# Recognition of a PAS domain-containing protein by a helical minibinder

A phenylalanine set in a loop, with a methionine next to it, marks the site studied here on a PAS domain-containing protein from Pseudomonadota. Nearby, a strand presents an aspartate followed by hydrophobic side chains.

Target sequence: MQSFDAISTAALHGMDDAGLDALSYGVIGLDRNGLVVVYNATEAALAGLSRSRVVGGQFFDNIAQCMNNFMVAQRFEDEPELDAVIDFVLTLRMKPTPVKLRLLQTRDVPLRYVLVERDLAGR

Starting minibinder, 94 residues: MSEDLEKLLRLLEEEGDPVGIALAKMLAQVEEDVAKFTELSRLKHLYKDYEYIAALMRERVAEVFPDNPEIQEVAERVMDEIRRKIEEKIKENQ

Nothing was measured in the laboratory: all structures were computed, and every outcome was judged from those predictions.

In the starting model, the binder's second helix lay against target Met71, the strand from Asp87 to Val89, and Pro98. Its third helix met target Asn69, Phe70, Asp78 and Thr91. Each variant was made by substituting binder residues in the current lead, initially the starting design, and was compared with that lead.

## Variant 1

Binding-wise, the Pro18→Val + Met26→Thr + Arg42→Lys + Leu46→Phe variant was predicted to be severely impaired. The model could not place it reliably, so its contacts were unknown. Binder Met26 had lain against target Met71, Phe88 and Val89, a hydrophobic patch that a short, polar threonine would probably fill poorly. The other substitutions may also have contributed.

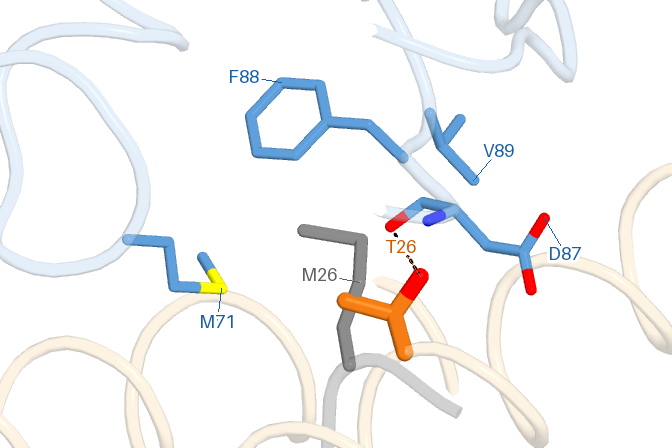
Met26→Thr near target Met71, Phe88 and Val89, with the old side chain gray, the new one orange and target residues blue. These views use one predicted model apiece and draw its polar contacts as dashes; a bond that most other predictions lack is treated as absent in the text.

## Variant 2

According to the prediction, Leu23→Arg + Arg42→Lys + Asp49→Gln + Leu56→Ile made the binder much worse at holding the target. No dependable complex emerged. Binder Leu23 had covered target Val89, an unpromising partner for a charged arginine. Binder Asp49 had hydrogen-bonded to the backbone of target Phe70, and glutamine's extra length and lack of charge may have suited that bond less well.

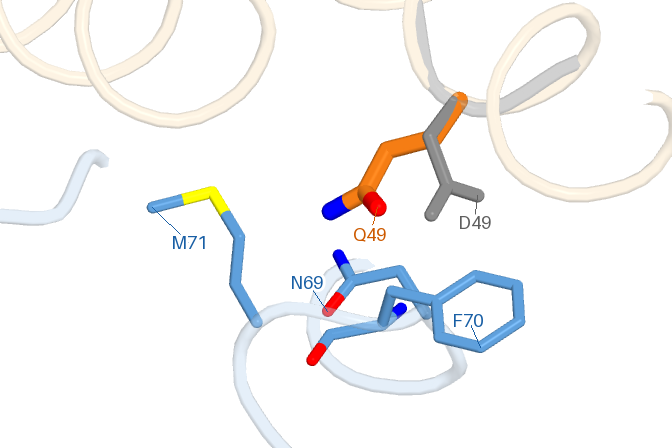
Asp49→Gln beside target Asn69, Phe70 and Met71, with the variant laid onto the earlier design's pose.

## Variant 3

The Pro18→Lys + His45→Lys substitutions enhanced predicted affinity for the target. Binder Lys18 kept the proline's contact with target Pro98 and added a salt bridge to Asp119. Lysine suits such a spot, since its hydrocarbon stem can rest on a ring while its charged tip reaches an acid.

Binder Lys45 stayed against target Phe70 and gained a hydrogen bond to Gln74, while binder Leu46 settled closer to Phe70. Either substitution could have supplied the gain, and both were carried forward in the new lead.

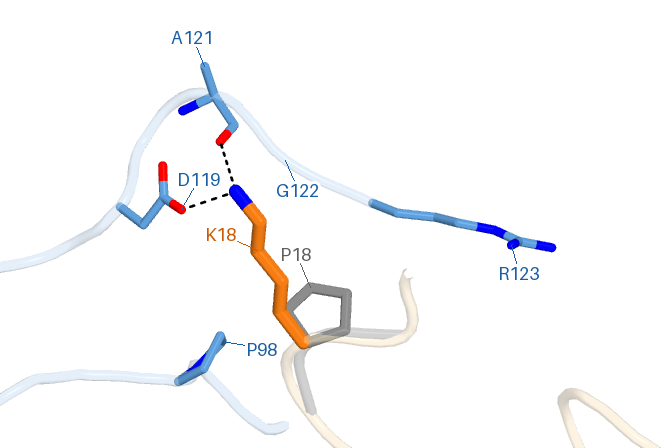
Pro18→Lys near target Pro98, Asp119 and Gly122.

## Variant 4

For the Lys25→Arg + Leu56→Thr variant, the computed strength of binding shrank sharply. Arginine preserved the salt bridge from binder position 25 to target Asp87. Threonine, however, only grazed target Thr91, which the longer Leu56 had covered. That lost packing seemed the likelier cause, and a new hydrogen bond from binder Lys45 to the backbone of target Asn68 did not offset it.

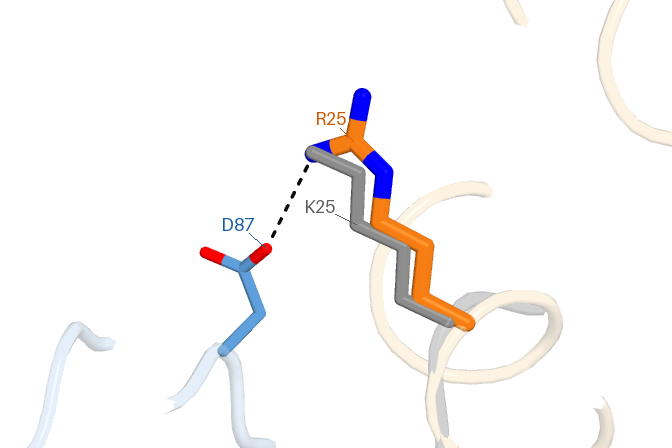
Lys25→Arg beside target Asp87.

## Variant 5

Predicted binding strength for the Glu15→Tyr + Ala22→Leu + Phe37→Tyr + Leu56→Asn variant seemed far lower than for the current lead. Its position on the target was uncertain. Binder Ala22 had sat just within reach of target Phe88, Val89 and Pro98, where leucine might have been too bulky. The variant also added a hydroxyl to the ring facing target Phe70 and put a polar amide opposite Thr91.

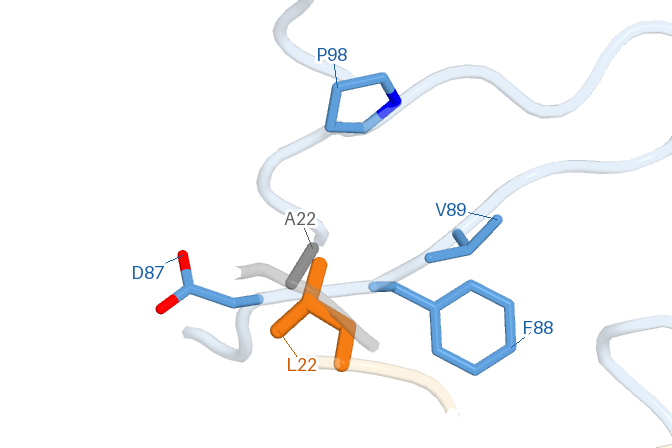
Ala22→Leu among target Phe88, Val89 and Pro98.

## Variant 6

Binding-wise, the Lys18→Gln + Leu23→Gln + Phe37→Lys + Arg42→Asp variant was badly impaired in the model. The salt bridges from binder positions 18 and 42 to target Asp119 and Asp78 both vanished. The glutamines at 18 and 23 merely brushed target Pro98 and Val89, although binder Lys37 and Asp42 still touched Phe70. Charge pairing and hydrophobic cover had been lost together, and their shares could not be separated.

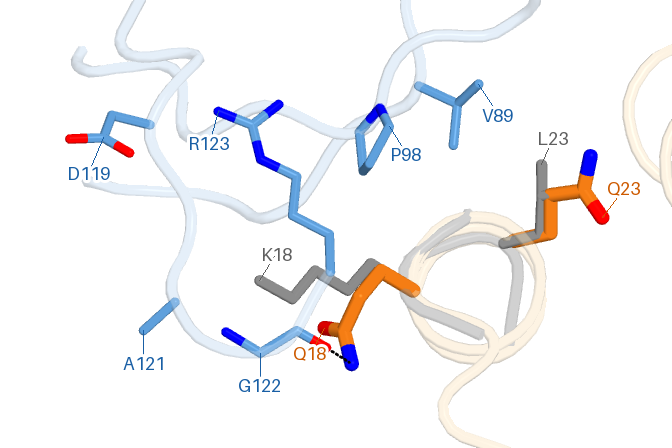
Lys18→Gln + Leu23→Gln near target Val89, Pro98 and Asp119.

## Variant 7

According to the prediction, Val19→Glu + Gln29→Tyr made the binder no better or worse at holding the target. Binder Glu19 kept the valine's contact with target Pro98 but lost that with Val89. Binder Tyr29 rested on target Met71, as glutamine had. Both positions appeared to accept quite different chemistry, but neither substitution was kept.

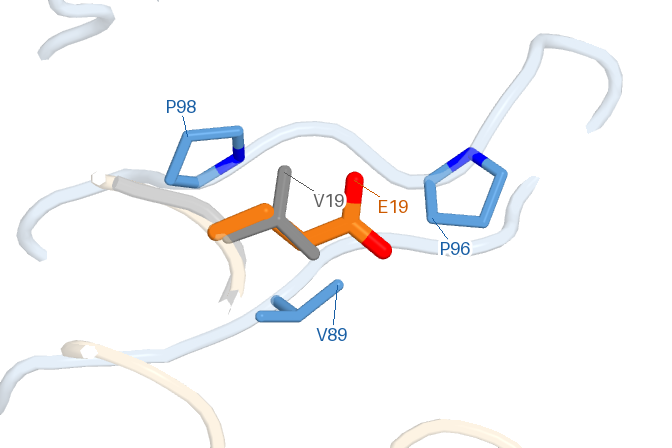
Val19→Glu near target Val89, Pro96 and Pro98.

## Variant 8

The Leu23→Met + Gln29→Tyr + Arg42→Asn + Tyr52→Asn substitutions were roughly neutral with respect to predicted affinity. Methionine maintained hydrophobic contact with target Val89. Binder Tyr29 now reached target Ile86 and hydrogen-bonded to the backbone of Asp87.

Against this, binder Asn42 lost the salt bridge to target Asp78, and Asn52 gave up the tyrosine's contact with Cys66 and hydrogen bond to Thr91. Gains and losses may have cancelled, and the lead was unchanged.

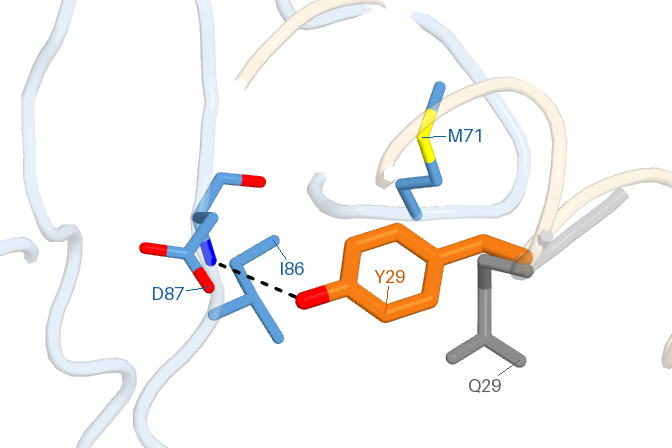
Gln29→Tyr beside target Met71, Ile86 and Asp87.

## Variant 9

For the Gln29→Tyr + Ala35→Gly + Lys48→Gly + Pro69→Lys variant, the modelled strength of binding grew. Binder Tyr29 spanned target Phe70, Met71 and Ile86 and hydrogen-bonded to the Asp87 backbone, a good use of a broad ring with a polar tip. Binder Val30 and Asp33 closed in on target Phe70 as Arg42 and Lys45 left it, with Arg42 moving against Gln74.

The other substituted positions made no lasting target contact. Because tyrosine had brought no net gain in variants 7 and 8, they may have helped indirectly, perhaps by adjusting the helices. All four substitutions passed into the new lead.

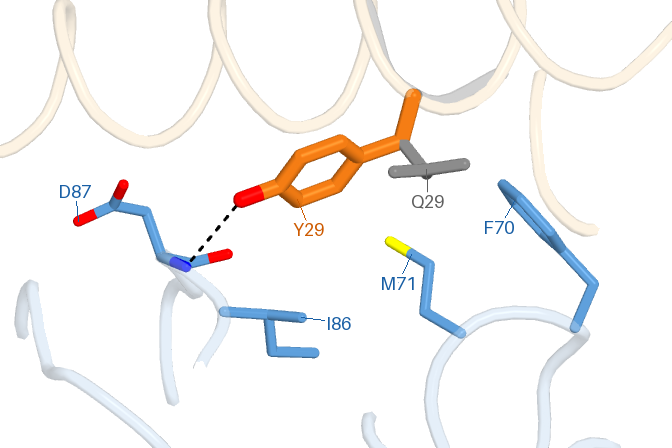
Gln29→Tyr among target Phe70, Met71, Ile86 and Asp87.

## Variant 10

Computed binding strength for the Leu46→Met + Asp49→Val + Ile53→Thr + Leu56→Ile variant seemed much lower than for the current lead. Binder Met46 and Ile56 retained their contacts with target Phe70 and Thr91, while Thr53 lost a faint one with Met71.

Binder Val49 touched target Asn69, Phe70 and Met71 but could not reproduce the aspartate's hydrogen bond to the Phe70 backbone. Binder Tyr29 also let go of target Ile86 and Asp87. New contacts from binder Tyr52 to target Phe88 and Val89 apparently could not make up the difference.

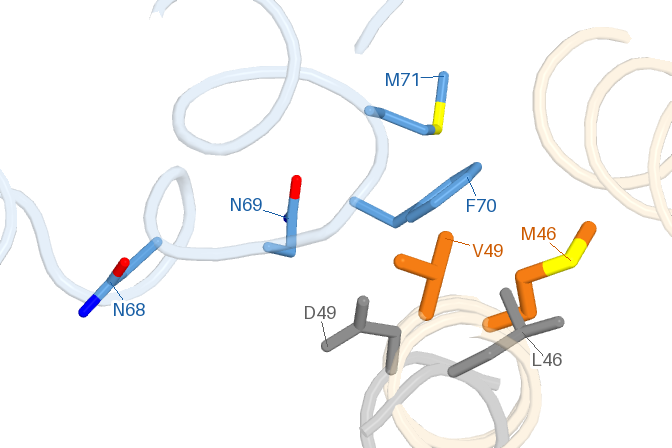
Asp49→Val + Leu46→Met beside target Asn69, Phe70 and Met71.

## Variant 11

Binding-wise, the Leu23→Tyr + Asp33→Glu + Asp49→Ile + Tyr52→Phe variant was expected to be greatly impaired. Binder Tyr23 still met target Val89, but Glu33 left Phe70, and Phe52 lost both Cys66 and Thr91. Binder Ile49 stayed against the target loop without bonding to its backbone, and Tyr29 again withdrew from target Ile86 and Asp87. The parallel with variant 10 suggested that hydrophobic contact at position 49 was a poor exchange for a hydrogen bond.

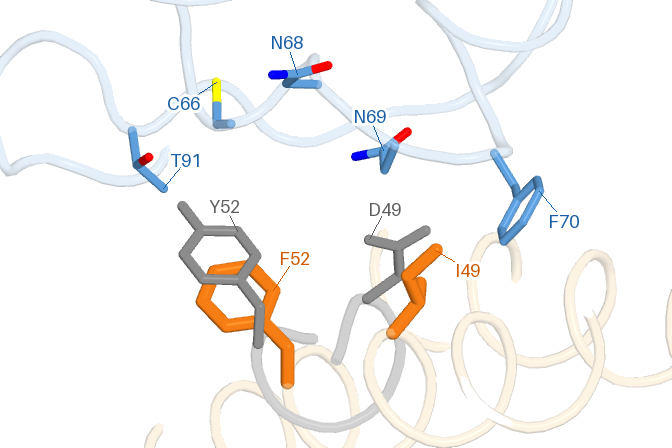
Asp49→Ile + Tyr52→Phe near target Cys66, Asn69, Phe70 and Thr91.

## Variant 12

According to the prediction, Lys25→Arg + Leu46→Phe left the binder about as good at holding the target. Binder Arg25 kept the salt bridge to target Asp87, and Phe46 took over the leucine's contact with Phe70. Neither was adopted. The tolerance of arginine here strengthened the inference that Leu56→Thr had harmed variant 4.

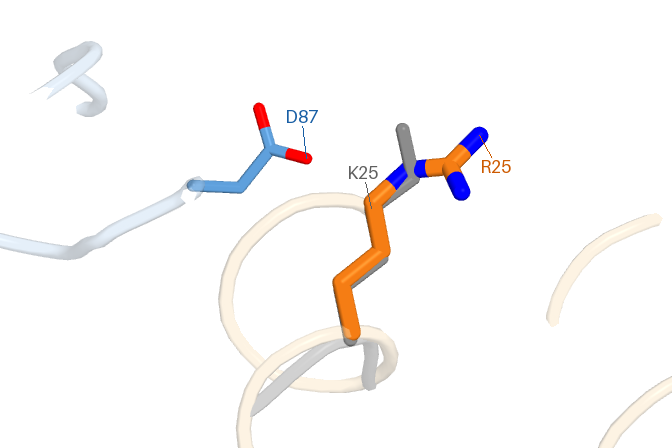
Lys25→Arg opposite target Asp87.

## Variant 13

The Val19→Phe + Met26→Val + Asp33→Leu + Arg42→Lys substitutions greatly reduced predicted affinity. The model settled on no trustworthy arrangement. Valine at binder position 26 was hydrophobic but perhaps too short to span target Met71, Phe88 and Val89, while phenylalanine at 19 may have crowded target Pro98. Neither explanation was tested in isolation.

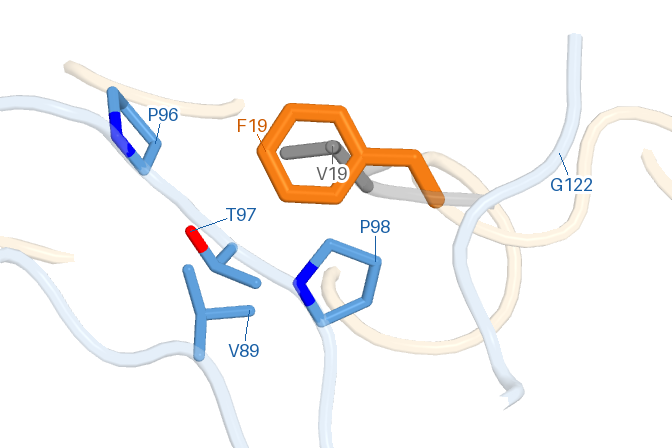
Val19→Phe near target Val89, Pro96 and Pro98.

## Variant 14

For the Ala22→Leu + Lys25→Phe + Met26→Gly + Lys45→Ile variant, the predicted strength of binding fell steeply. No binding mode could be assigned with confidence. Glycine removed the methionine side chain altogether, and binder Leu22 added bulk close to the target strand. Binder Phe25 could not pair with target Asp87, nor could the Ile45 side chain hydrogen-bond to the Asn68 backbone as lysine had.

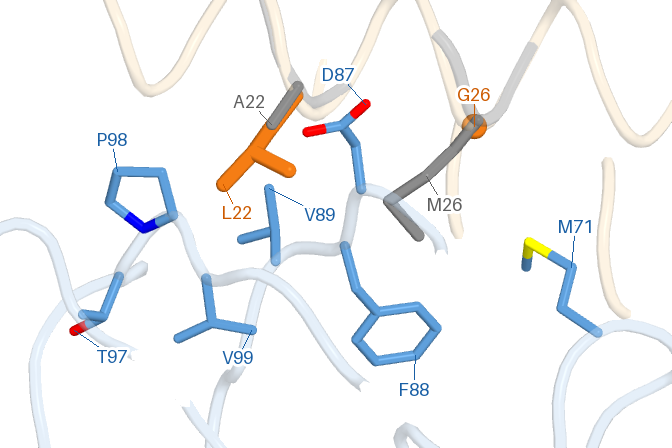
Ala22→Leu + Met26→Gly near target Met71, Phe88, Val89 and Pro98, with the variant laid onto the earlier design's pose.

## Variant 15

Modelled binding strength for the Tyr29→Arg + Leu56→Phe variant seemed far below that of the current lead. Binder Arg29 retained only Met71 among the tyrosine's target partners and brought its positive charge near target Arg75, where repulsion was likely. Binder Val30 and Asp33 left target Phe70 as Arg42 and Lys45 returned to it. Binder Phe56 still touched target Thr91, so the visible damage centred on position 29, though the larger ring could also have mattered.

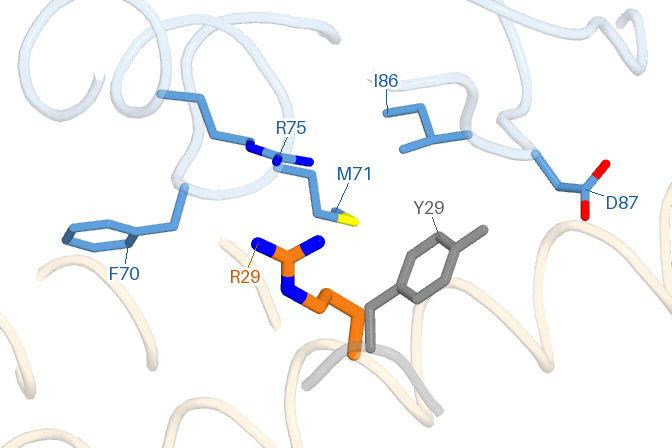
Tyr29→Arg near target Phe70, Met71, Arg75, Ile86 and Asp87.

## Variant 16

Binding-wise, the Val19→Phe + Leu23→Asp + Val30→Ile + Lys45→Arg variant was predicted to be heavily impaired. Its docking was too uncertain to yield contacts. The substitutions at binder positions 30 and 45 were conservative, so suspicion fell mainly on Asp23, a charge facing hydrophobic target Val89, and on the bulky Phe19 shared with variant 13.

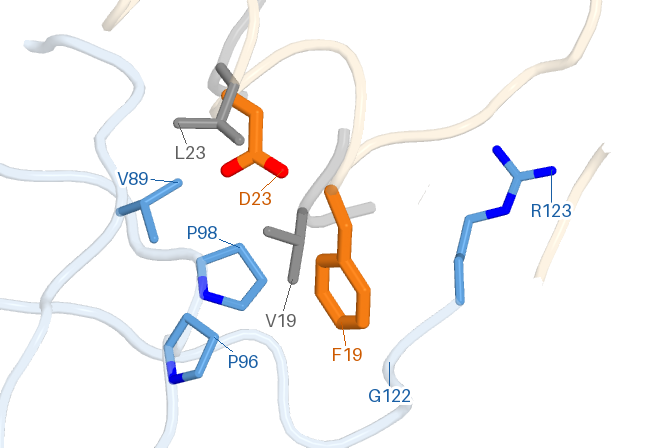
Val19→Phe + Leu23→Asp near target Val89, Pro96 and Pro98.

## Variant 17

According to the prediction, Lys18→Glu + Val30→Glu + Asp49→Glu + Tyr52→Arg made the binder worse at holding the target. Binder Glu18 still touched target Pro98 but could not pair with Asp119. Binder Glu30 left target Phe70, as did Tyr29 and Asp33, and Arg52 found no stable partner. Binder Glu49 preserved the hydrogen bond to the Phe70 backbone, which may explain why the decline was milder than with valine or isoleucine there.

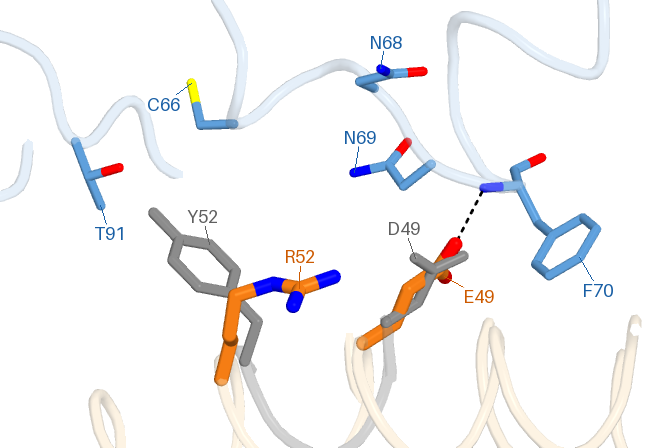
Asp49→Glu + Tyr52→Arg near target Cys66, Asn69, Phe70 and Thr91.

## Variant 18

The Lys25→Glu + Phe37→Asn substitutions reduced computed affinity for the target. Binder Glu25 turned the salt bridge with target Asp87 into a meeting of like charges. Binder Asn37, smaller and more polar than phenylalanine, lost touch with target Phe70. Either change could plausibly account for the decline.

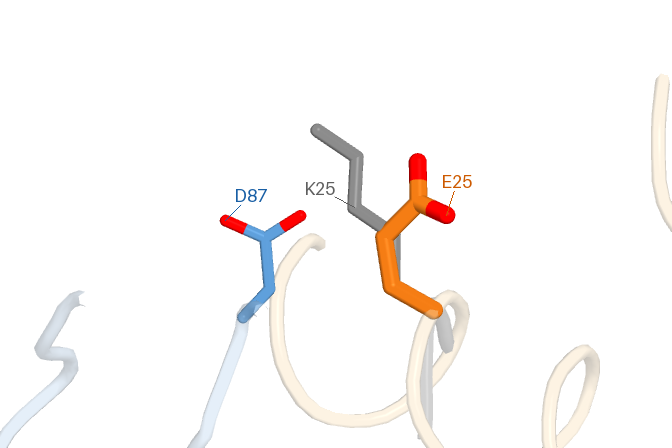
Lys25→Glu beside target Asp87.

## Variant 19

For the Val19→Glu + Asp33→Ala variant, the predicted strength of binding persisted. Binder Glu19 remained against target Pro98 and Ala33 against Phe70. The aspartate's charge thus seemed dispensable, and glutamate was again tolerated at position 19. The lead was not replaced.

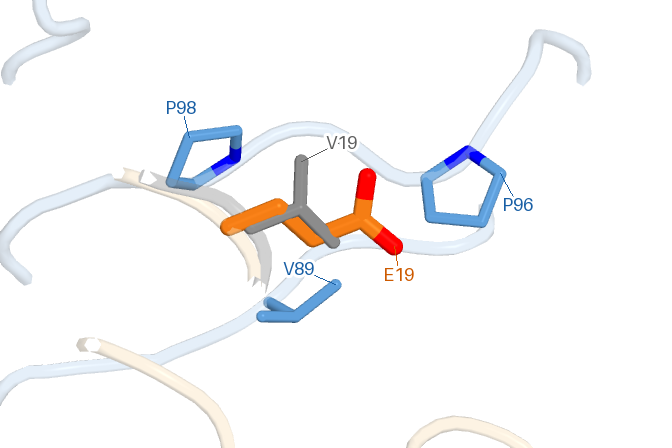
Val19→Glu beside target Val89, Pro96 and Pro98.

## What the target wants from a binder

Variant 9 was the best design overall, with a confidently modelled interface and predicted binding far stronger than at the start. It carried Pro18→Lys + Gln29→Tyr + Ala35→Gly + His45→Lys + Lys48→Gly + Pro69→Lys.

Final sequence: MSEDLEKLLRLLEEEGDKVGIALAKMLAYVEEDVGKFTELSRLKKLYGDYEYIAALMRERVAEVFPDNKEIQEVAERVMDEIRRKIEEKIKENQ

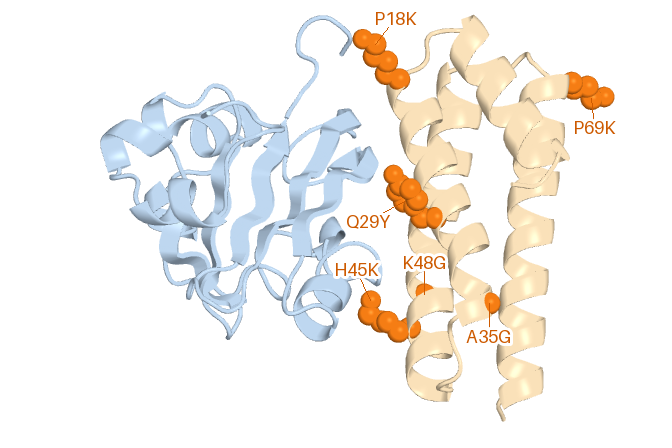
The final complex, with the target pale blue, the binder pale orange and side chains that differ from the start as orange spheres.

Because substitutions always came in groups, the preferences at individual positions remained inferences. The predictions favored a hydrophobic centre: binder Met26 across target Met71, Phe88 and Val89, leucine or methionine at 23 against Val89, and Leu56 against Thr91. Target Phe70 was best surrounded by binder Tyr29, Val30, Phe37 and leucine or phenylalanine at 46, with a small residue acceptable at 33.

Around this centre, the predictions favored lysine at binder position 18 for target Asp119, and lysine or arginine at 25 for Asp87. Binder Tyr29, Lys45 and Asp49 supplied hydrogen bonds to the target backbone at Asp87, Asn68 and Phe70, respectively. Binder Arg42 and Tyr52 engaged target Asp78 and Thr91, although one variant lost both without a net penalty.

The predictions disfavored variants with acids at binder positions 18 or 25, polar or charged residues at 23, a shortened side chain at 26, arginine at 29, or hydrophobic residues at 49. Phenylalanine at 19, leucine at 22 and every replacement tried for Leu56 likewise appeared only in variants predicted to bind much more weakly.